Side-chain replacements in a minibinder against a DUF600 domain-containing protein

The binder covered a stretch of β-sheet on its target, a DUF600 domain-containing protein from Pseudomonadota, together with a neighbouring loop and part of a helix. This surface offered backbone for strand pairing, a few aromatic and aliphatic side chains, and many acidic ones. All structures and binding effects described here were computed, not measured.

Target sequence: MSIEQQVRILNSLTQIMHDSAAGNYDEMCCEFEYEAYDGGWSVGSKYSFILGGVTVSELLDDPEDNASDFVHELHELMKSHTGGDWKKFVLSIDPNGKANTKFIY

Starting binder, 85 residues: DNLIIRLKGASGFKVLSEERDRRILVIFVVESRAIMTAYDPEAQWRIRVLSGAPKAKIQELFNGTTVLTMPNIGPTEVIVELIRQ

The two are predicted to dock like this:
Amino acid sequence: MSIEQQVRILNSLTQIMHDSAAGNYDEMCCEFEYEAYDGGWSVGSKYSFILGGVTVSELLDDPEDNASDFVHELHELMKSHTGGDWKKFVLSIDPNGKANTKFIY
Amino acid sequence: DNLIIRLKGASGFKVLSEERDRRILVIFVVESRAIMTAYDPEAQWRIRVLSGAPKAKIQELFNGTTVLTMPNIGPTEVIVELIRQ
């Protein structure tokens, strides 16, 4: 399974976050949480951005639930490749425009 | 501290409000989706789906609002747990 697939998923999530702030942010962060249960799965999110020193907490602008599908896909991809089963995943963009990821088991 | 809520064939609009708990639960169905909102100004409540929803989206705001969205799956019972954090 390719690193290219992981990068495409991360870029897609970043685009959803970017659009959720209407492209107007100094930095942004979303904590995703993945949980599987019998017959299904859930994706939690806690999204915020900073603009002009002010932290804004908002819902992701994702009416078709694409972010949930991307997080689910990323989880399955990484589990199949590394055997890891992370519970949370933090995706952030710092003030220099650098993307960072942190997986929490 | 946990609340177990059973959602079955939900349609329309339902509000649960208890002054001593100061929690507001709004459940409604819009087209093919069911949405549950939990708000408590004194506590953050986590929403967990225990069964019945093949796919669920949970979004948390810093003000203590948590929103669960899932497909409206008709007569299937969805079991949800609210956990005070």

In the starting model, binder residues 54 to 60 ran alongside a target strand, making backbone hydrogen bonds with its Trp41, Val43 and Ser45. Each mutant carried one replacement and was compared with the parent, meaning the best design up to that point.

1. Ala53Tyr had a large negative predicted effect. Both residues made a backbone hydrogen bond from this binder loop to the target's Tyr37, so the ring added no contact. Elsewhere, binder Glu60 came close to the like-charged target Glu33. The bulk may have disturbed how the loop sat, and the parent was kept.

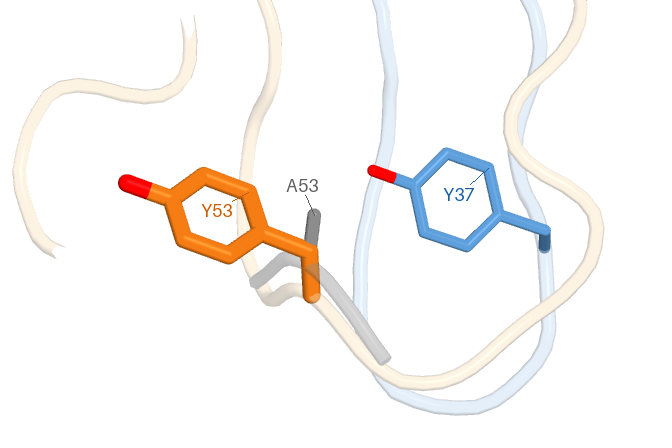
Ala53Tyr beside target Tyr37, with the old side chain in gray, the new one in orange and target residues in blue. Throughout, dashed lines are the polar contacts of just the one model drawn; a bond that most other predictions lack is treated as absent in the text.

2. For Gln59Leu, the predicted effect was strongly negative. Gln59, in the binder's pairing strand, had rested against the target's Leu59 and hydrogen-bonded to the backbone of its Leu60. Leucine has no polar group for that bond, a plausible cause, although the mutant could not be placed reliably on the target.

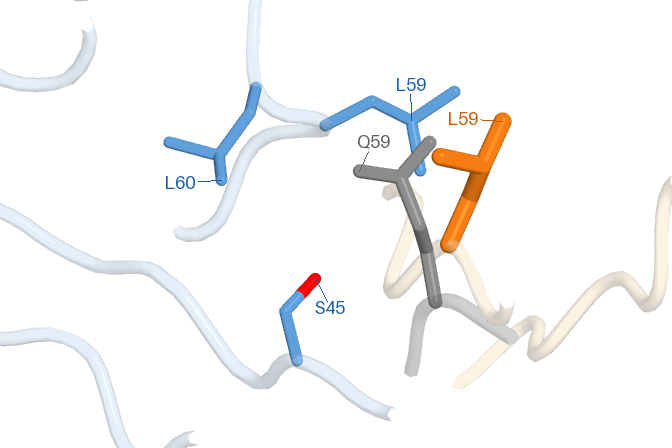
Gln59Leu laid onto the parent's pose, with target Ser45, Leu59 and Leu60.

3. Val49Gln gave a negative predicted effect. The strand valine had packed against target Tyr37, whereas glutamine only grazed it. The nearby binder residues Arg46 and Arg48 also lost their salt bridges to target Glu33 and Glu35, respectively. A compact nonpolar side chain seemed to suit the aromatic ring better.

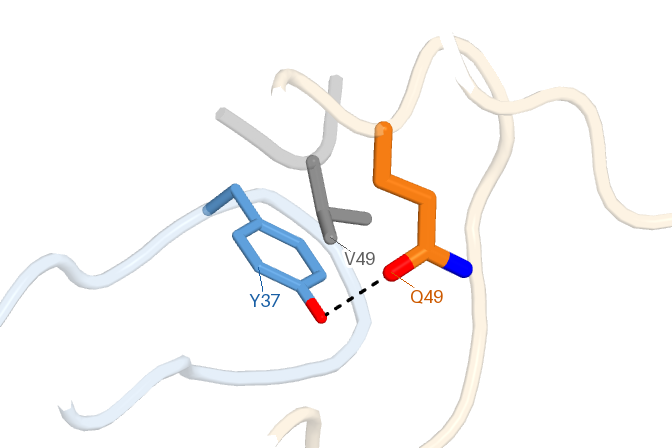
Val49Gln beside target Tyr37.

4. The predicted effect of Gln59Asn was negative and large. Asparagine still touched the target's Leu59 but made no hydrogen bond to its Leu60 backbone, and binder Arg33 lost its salt bridge to target Asp65. Since asparagine carries the same amide on a shorter stalk, reach probably mattered as well as polarity.

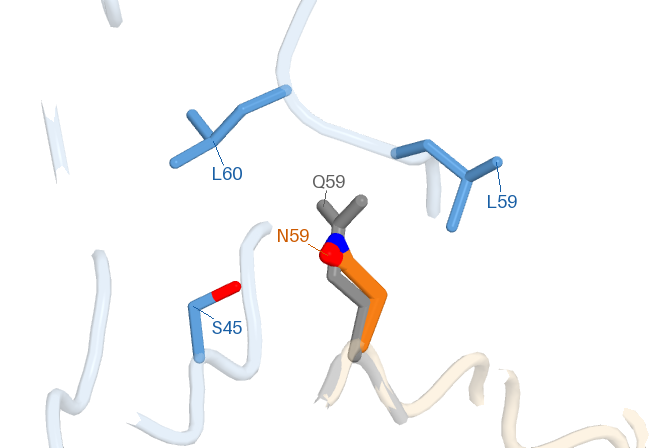
Gln59Asn with target Ser45, Leu59 and Leu60.

5. Thr66Ile had a positive predicted effect and became the new parent. Neither residue, on the binder strand following the pairing strand, made lasting contact with the target. Binder Arg33 even lost its hydrogen bond to the target's Pro63 backbone and its salt bridge to Asp65. The contacts did not explain the gain.

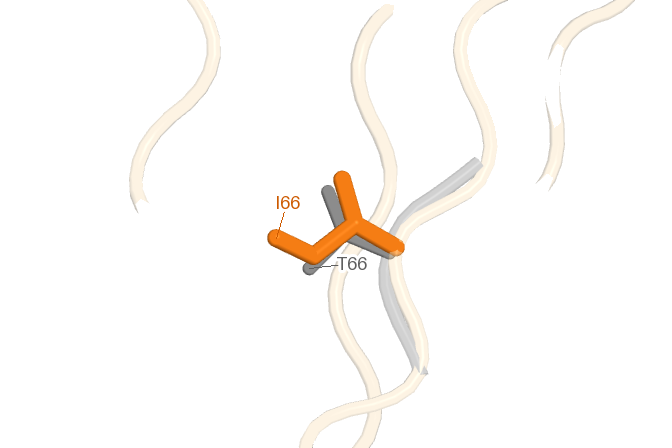
Thr66Ile, with no target residue close enough to be drawn.

6. With Arg46Thr, the predicted effect was negative. From its binder strand, arginine had formed salt bridges with both Glu33 and Glu35 of the target, while threonine held no stable contact. A short, uncharged side chain was apparently a poor match for this acidic pair.

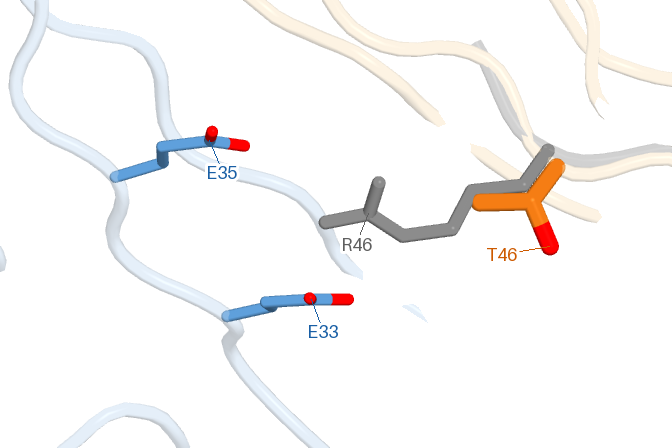
Arg46Thr with target Glu33 and Glu35.

7. Ala53Leu produced a strongly negative predicted effect. The loop's backbone hydrogen bond to target Tyr37 survived, and binder Arg48 gained packing against target Glu35, so no lost contact accounted for the result. Taken with the tyrosine mutant, it suggested that position 53 tolerated bulk poorly, whether aromatic or aliphatic.

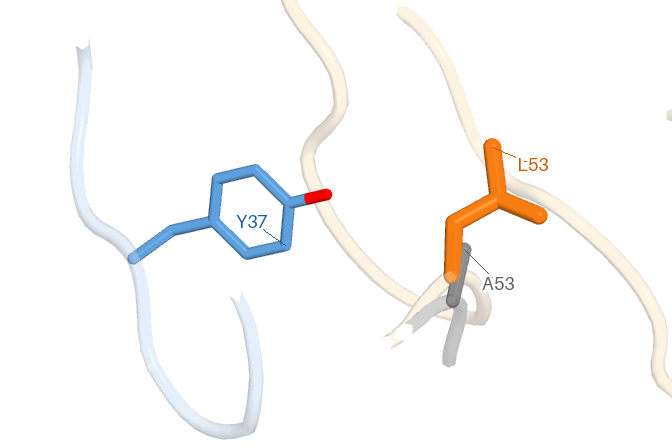
Ala53Leu beside target Tyr37.

8. Lys57Leu was about neutral in its predicted effect. In the pairing strand, lysine had hydrogen-bonded to the target's Asp62 backbone and made both packing contact and a salt bridge with its Asp65. Leucine leaned on target Val43 instead, while binder Lys55 and Gln59 gained packing against target Asp69 and Leu60, respectively. The new packing may have offset the lost polar bonds. The parent retained lysine.

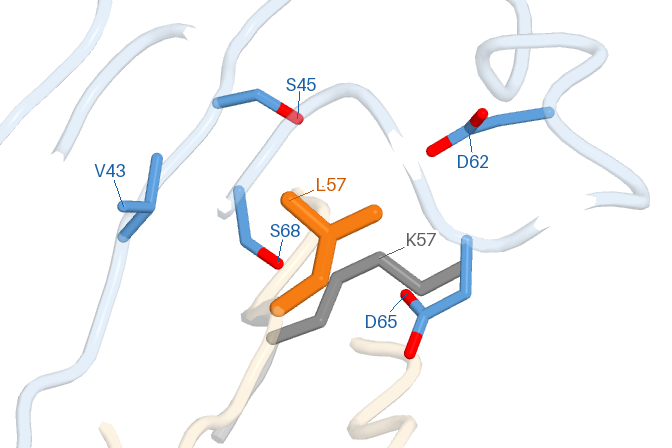
Lys57Leu with target Val43, Ser45, Asp62, Asp65 and Ser68.

9. A large negative effect was predicted for Gln59Ile. No dependable bound arrangement emerged, so its contacts could not be read. Isoleucine generally suits strands, but like leucine it could not supply glutamine's hydrogen bond to the target's Leu60 backbone.

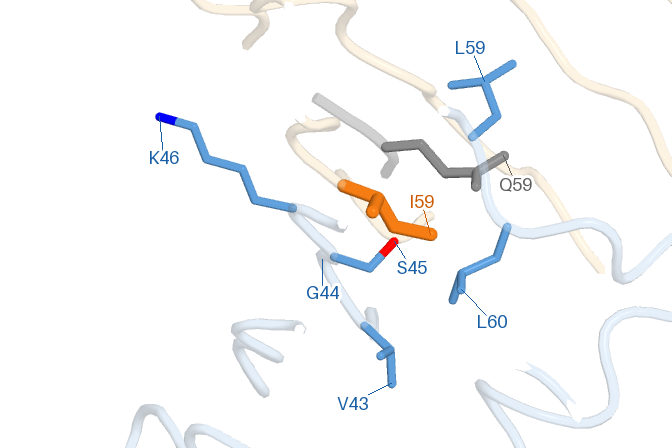
Gln59Ile laid onto the parent's pose, with target Val43 to Lys46, Leu59 and Leu60.

10. Ala56Pro had a strongly negative predicted effect. Ala56 had paired through its backbone with target Trp41 and Val43 and packed against Ser42, but the mutant's position on the target was uncertain. Proline lacks a backbone NH and restricts the chain's shape, so it probably broke the strand pairing.

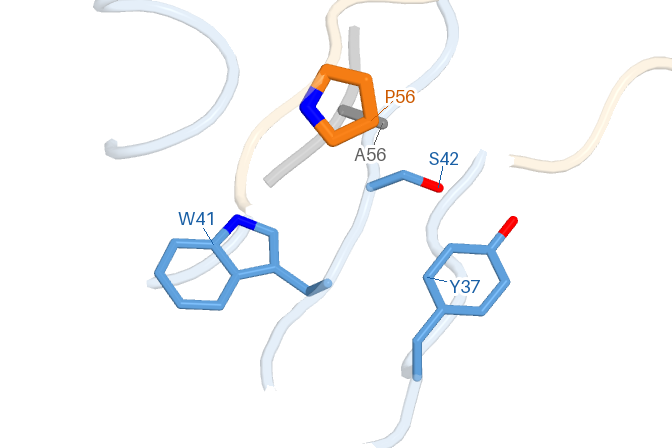
Ala56Pro with target Tyr37, Trp41 and Ser42.

11. For Phe62Asp, the predicted effect was strongly positive. In the loop after the pairing strand, phenylalanine had lain against the target's Lys46, Ser48, Thr55 and Ser57. Aspartate formed a salt bridge with Lys46, kept the backbone hydrogen bond to Ser57 and still packed against that serine. A carboxylate likely suited this polar, locally positive patch better than a hydrophobic ring.

Other contacts shifted too. Binder Arg33 regained its salt bridge to target Asp65, binder Lys57 formed one with the target's Asp62, and binder Pro71 settled against Asp65. Binder Arg46 lost its bridge to target Glu35, and binder Glu60 stopped packing against target Lys46. This mutant, carrying Thr66Ile + Phe62Asp, became the parent.

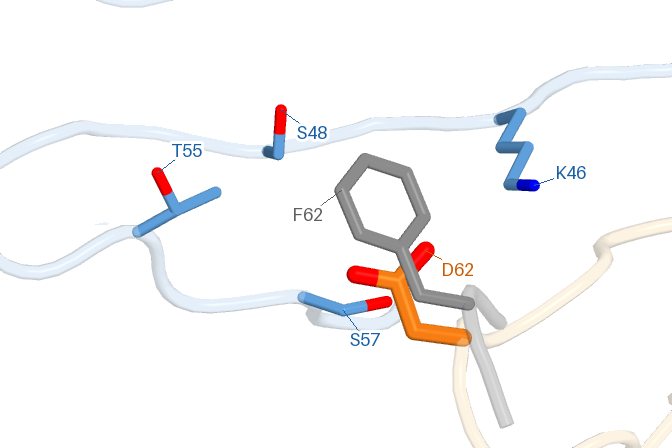
Phe62Asp with target Lys46, Ser48, Thr55 and Ser57.

12. Gln59His gave a large negative predicted effect, and its placement on the target was unreliable. Histidine can donate a hydrogen bond, but its rigid ring may have been unable to meet the target's Leu60 backbone as the flexible glutamine had.

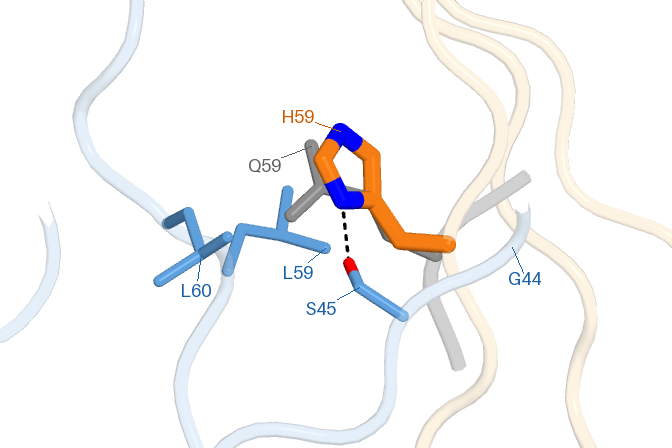
Gln59His with target Gly44, Ser45, Leu59 and Leu60.

13. The predicted effect of Leu61Phe was strongly negative. At the end of the pairing strand, leucine had packed against target Glu58 and Leu59. Phenylalanine touched both and reached Ser57 as well. The contacts gave no clear reason for the loss, though the larger ring may have fitted awkwardly; touching more of the target did not ensure a better design.

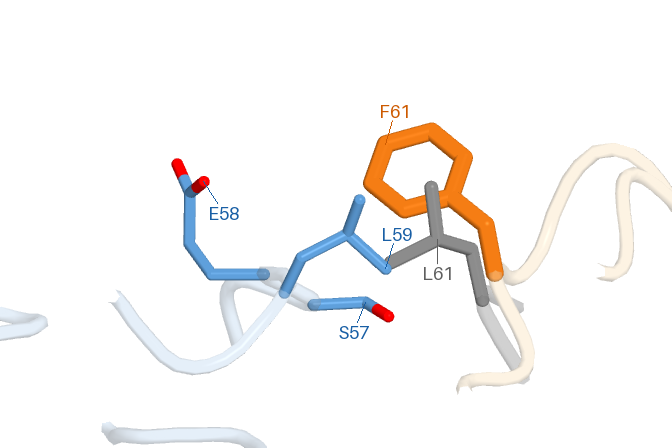
Leu61Phe with target Ser57, Glu58 and Leu59.

14. Gly52Tyr had a negative predicted effect. The loop glycine had just brushed target Tyr37, and tyrosine found no lasting contact, although binder Lys55 gained packing against target Asp69. The loop may have needed glycine's backbone freedom or small size.

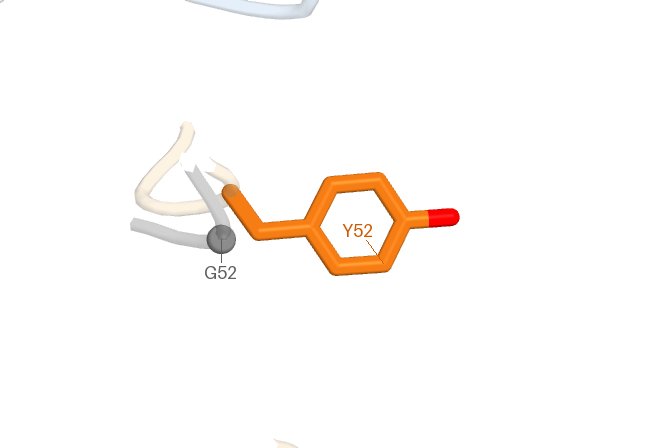
Gly52Tyr, with no target residue close enough to be drawn.

15. For Thr69Glu, the predicted effect was essentially neutral. Threonine, on the same binder strand as Ile66, had made only marginal contact with target Asp65. Glutamate put a like charge near that residue, while binder Gln59 gained a hydrogen bond to target Ser45. Any repulsion was evidently mild or offset, and the replacement was not carried forward.

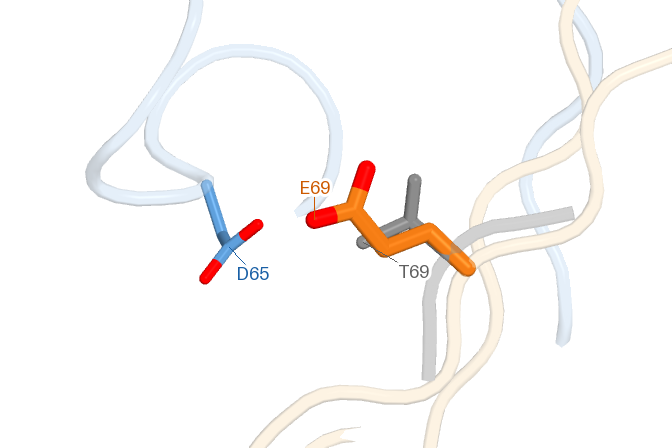
Thr69Glu beside target Asp65.

16. Gln59Met yielded a large negative predicted effect, with no trustworthy model of the complex. Methionine is about as long and flexible as glutamine but has no amide to bond with the target's Leu60 backbone. Length alone therefore appeared insufficient.

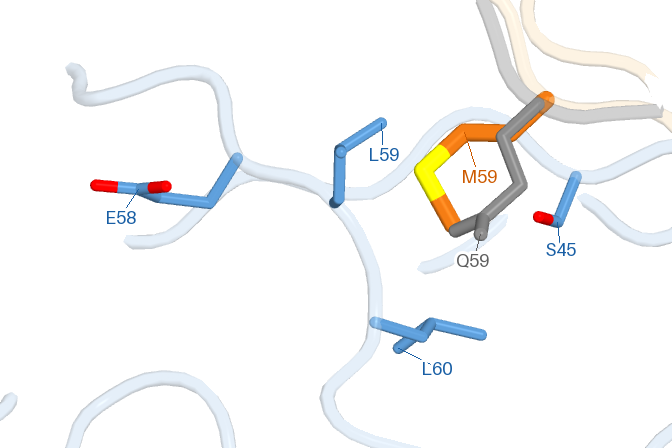
Gln59Met laid onto the parent's pose, with target Ser45, Glu58, Leu59 and Leu60.

17. Lys55Met had a roughly neutral predicted effect. This binder loop lysine had packed against target Trp41, formed a salt bridge with Asp69 and made a backbone hydrogen bond to Ser68. Methionine kept only the Trp41 contact, suggesting that packing a long side chain against the tryptophan mattered more than charge. The parent was kept.

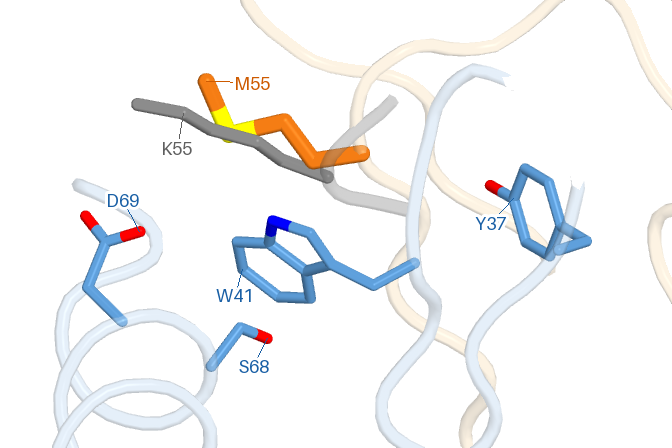
Lys55Met with target Tyr37, Trp41, Ser68 and Asp69.

The best design overall was Thr66Ile + Phe62Asp. Its predicted binding was far better than that of the starting binder, and its interface was modelled with confidence.

Final binder: DNLIIRLKGASGFKVLSEERDRRILVIFVVESRAIMTAYDPEAQWRIRVLSGAPKAKIQELDNGTIVLTMPNIGPTEVIVELIRQ

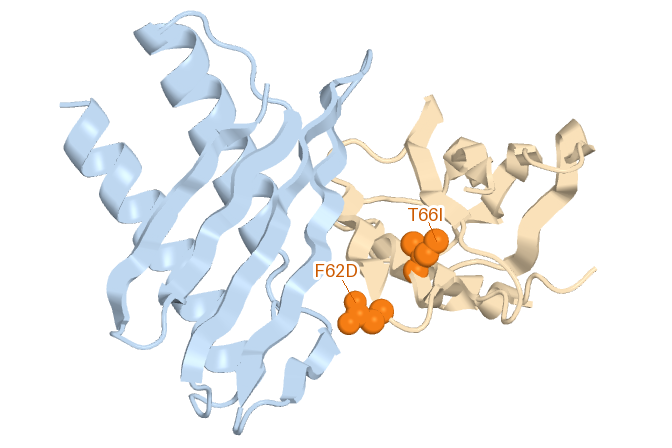
The final complex, with the target in pale blue, the binder in pale orange and the side chains changed by Thr66Ile + Phe62Asp as orange spheres.

Against this target, the predictions favored a binder whose residues 54 to 60 paired with the backbone of target Trp41, Val43 and Ser45, uninterrupted by proline at 56. Binder position 59 needed glutamine, apparently for an amide long enough to reach the target's Leu60 backbone; every alternative tried was far worse. At binder position 62, aspartate facing target Lys46 was strongly preferred to phenylalanine. Arginine at 46 suited the target's Glu33 and Glu35 patch, valine at 49 suited its Tyr37, and leucine at 61 suited its Glu58 and Leu59. Isoleucine was favored at 66 for reasons the contacts did not reveal.

Binder positions 55, 57 and 69 each tolerated a change of charge, so not every salt bridge to this acidic surface was essential. The changes to avoid, by these predictions, were bulky side chains at binder Gly52 and Ala53, an aromatic ring at 61, glutamine in place of Val49, and loss of the long basic side chain at 46.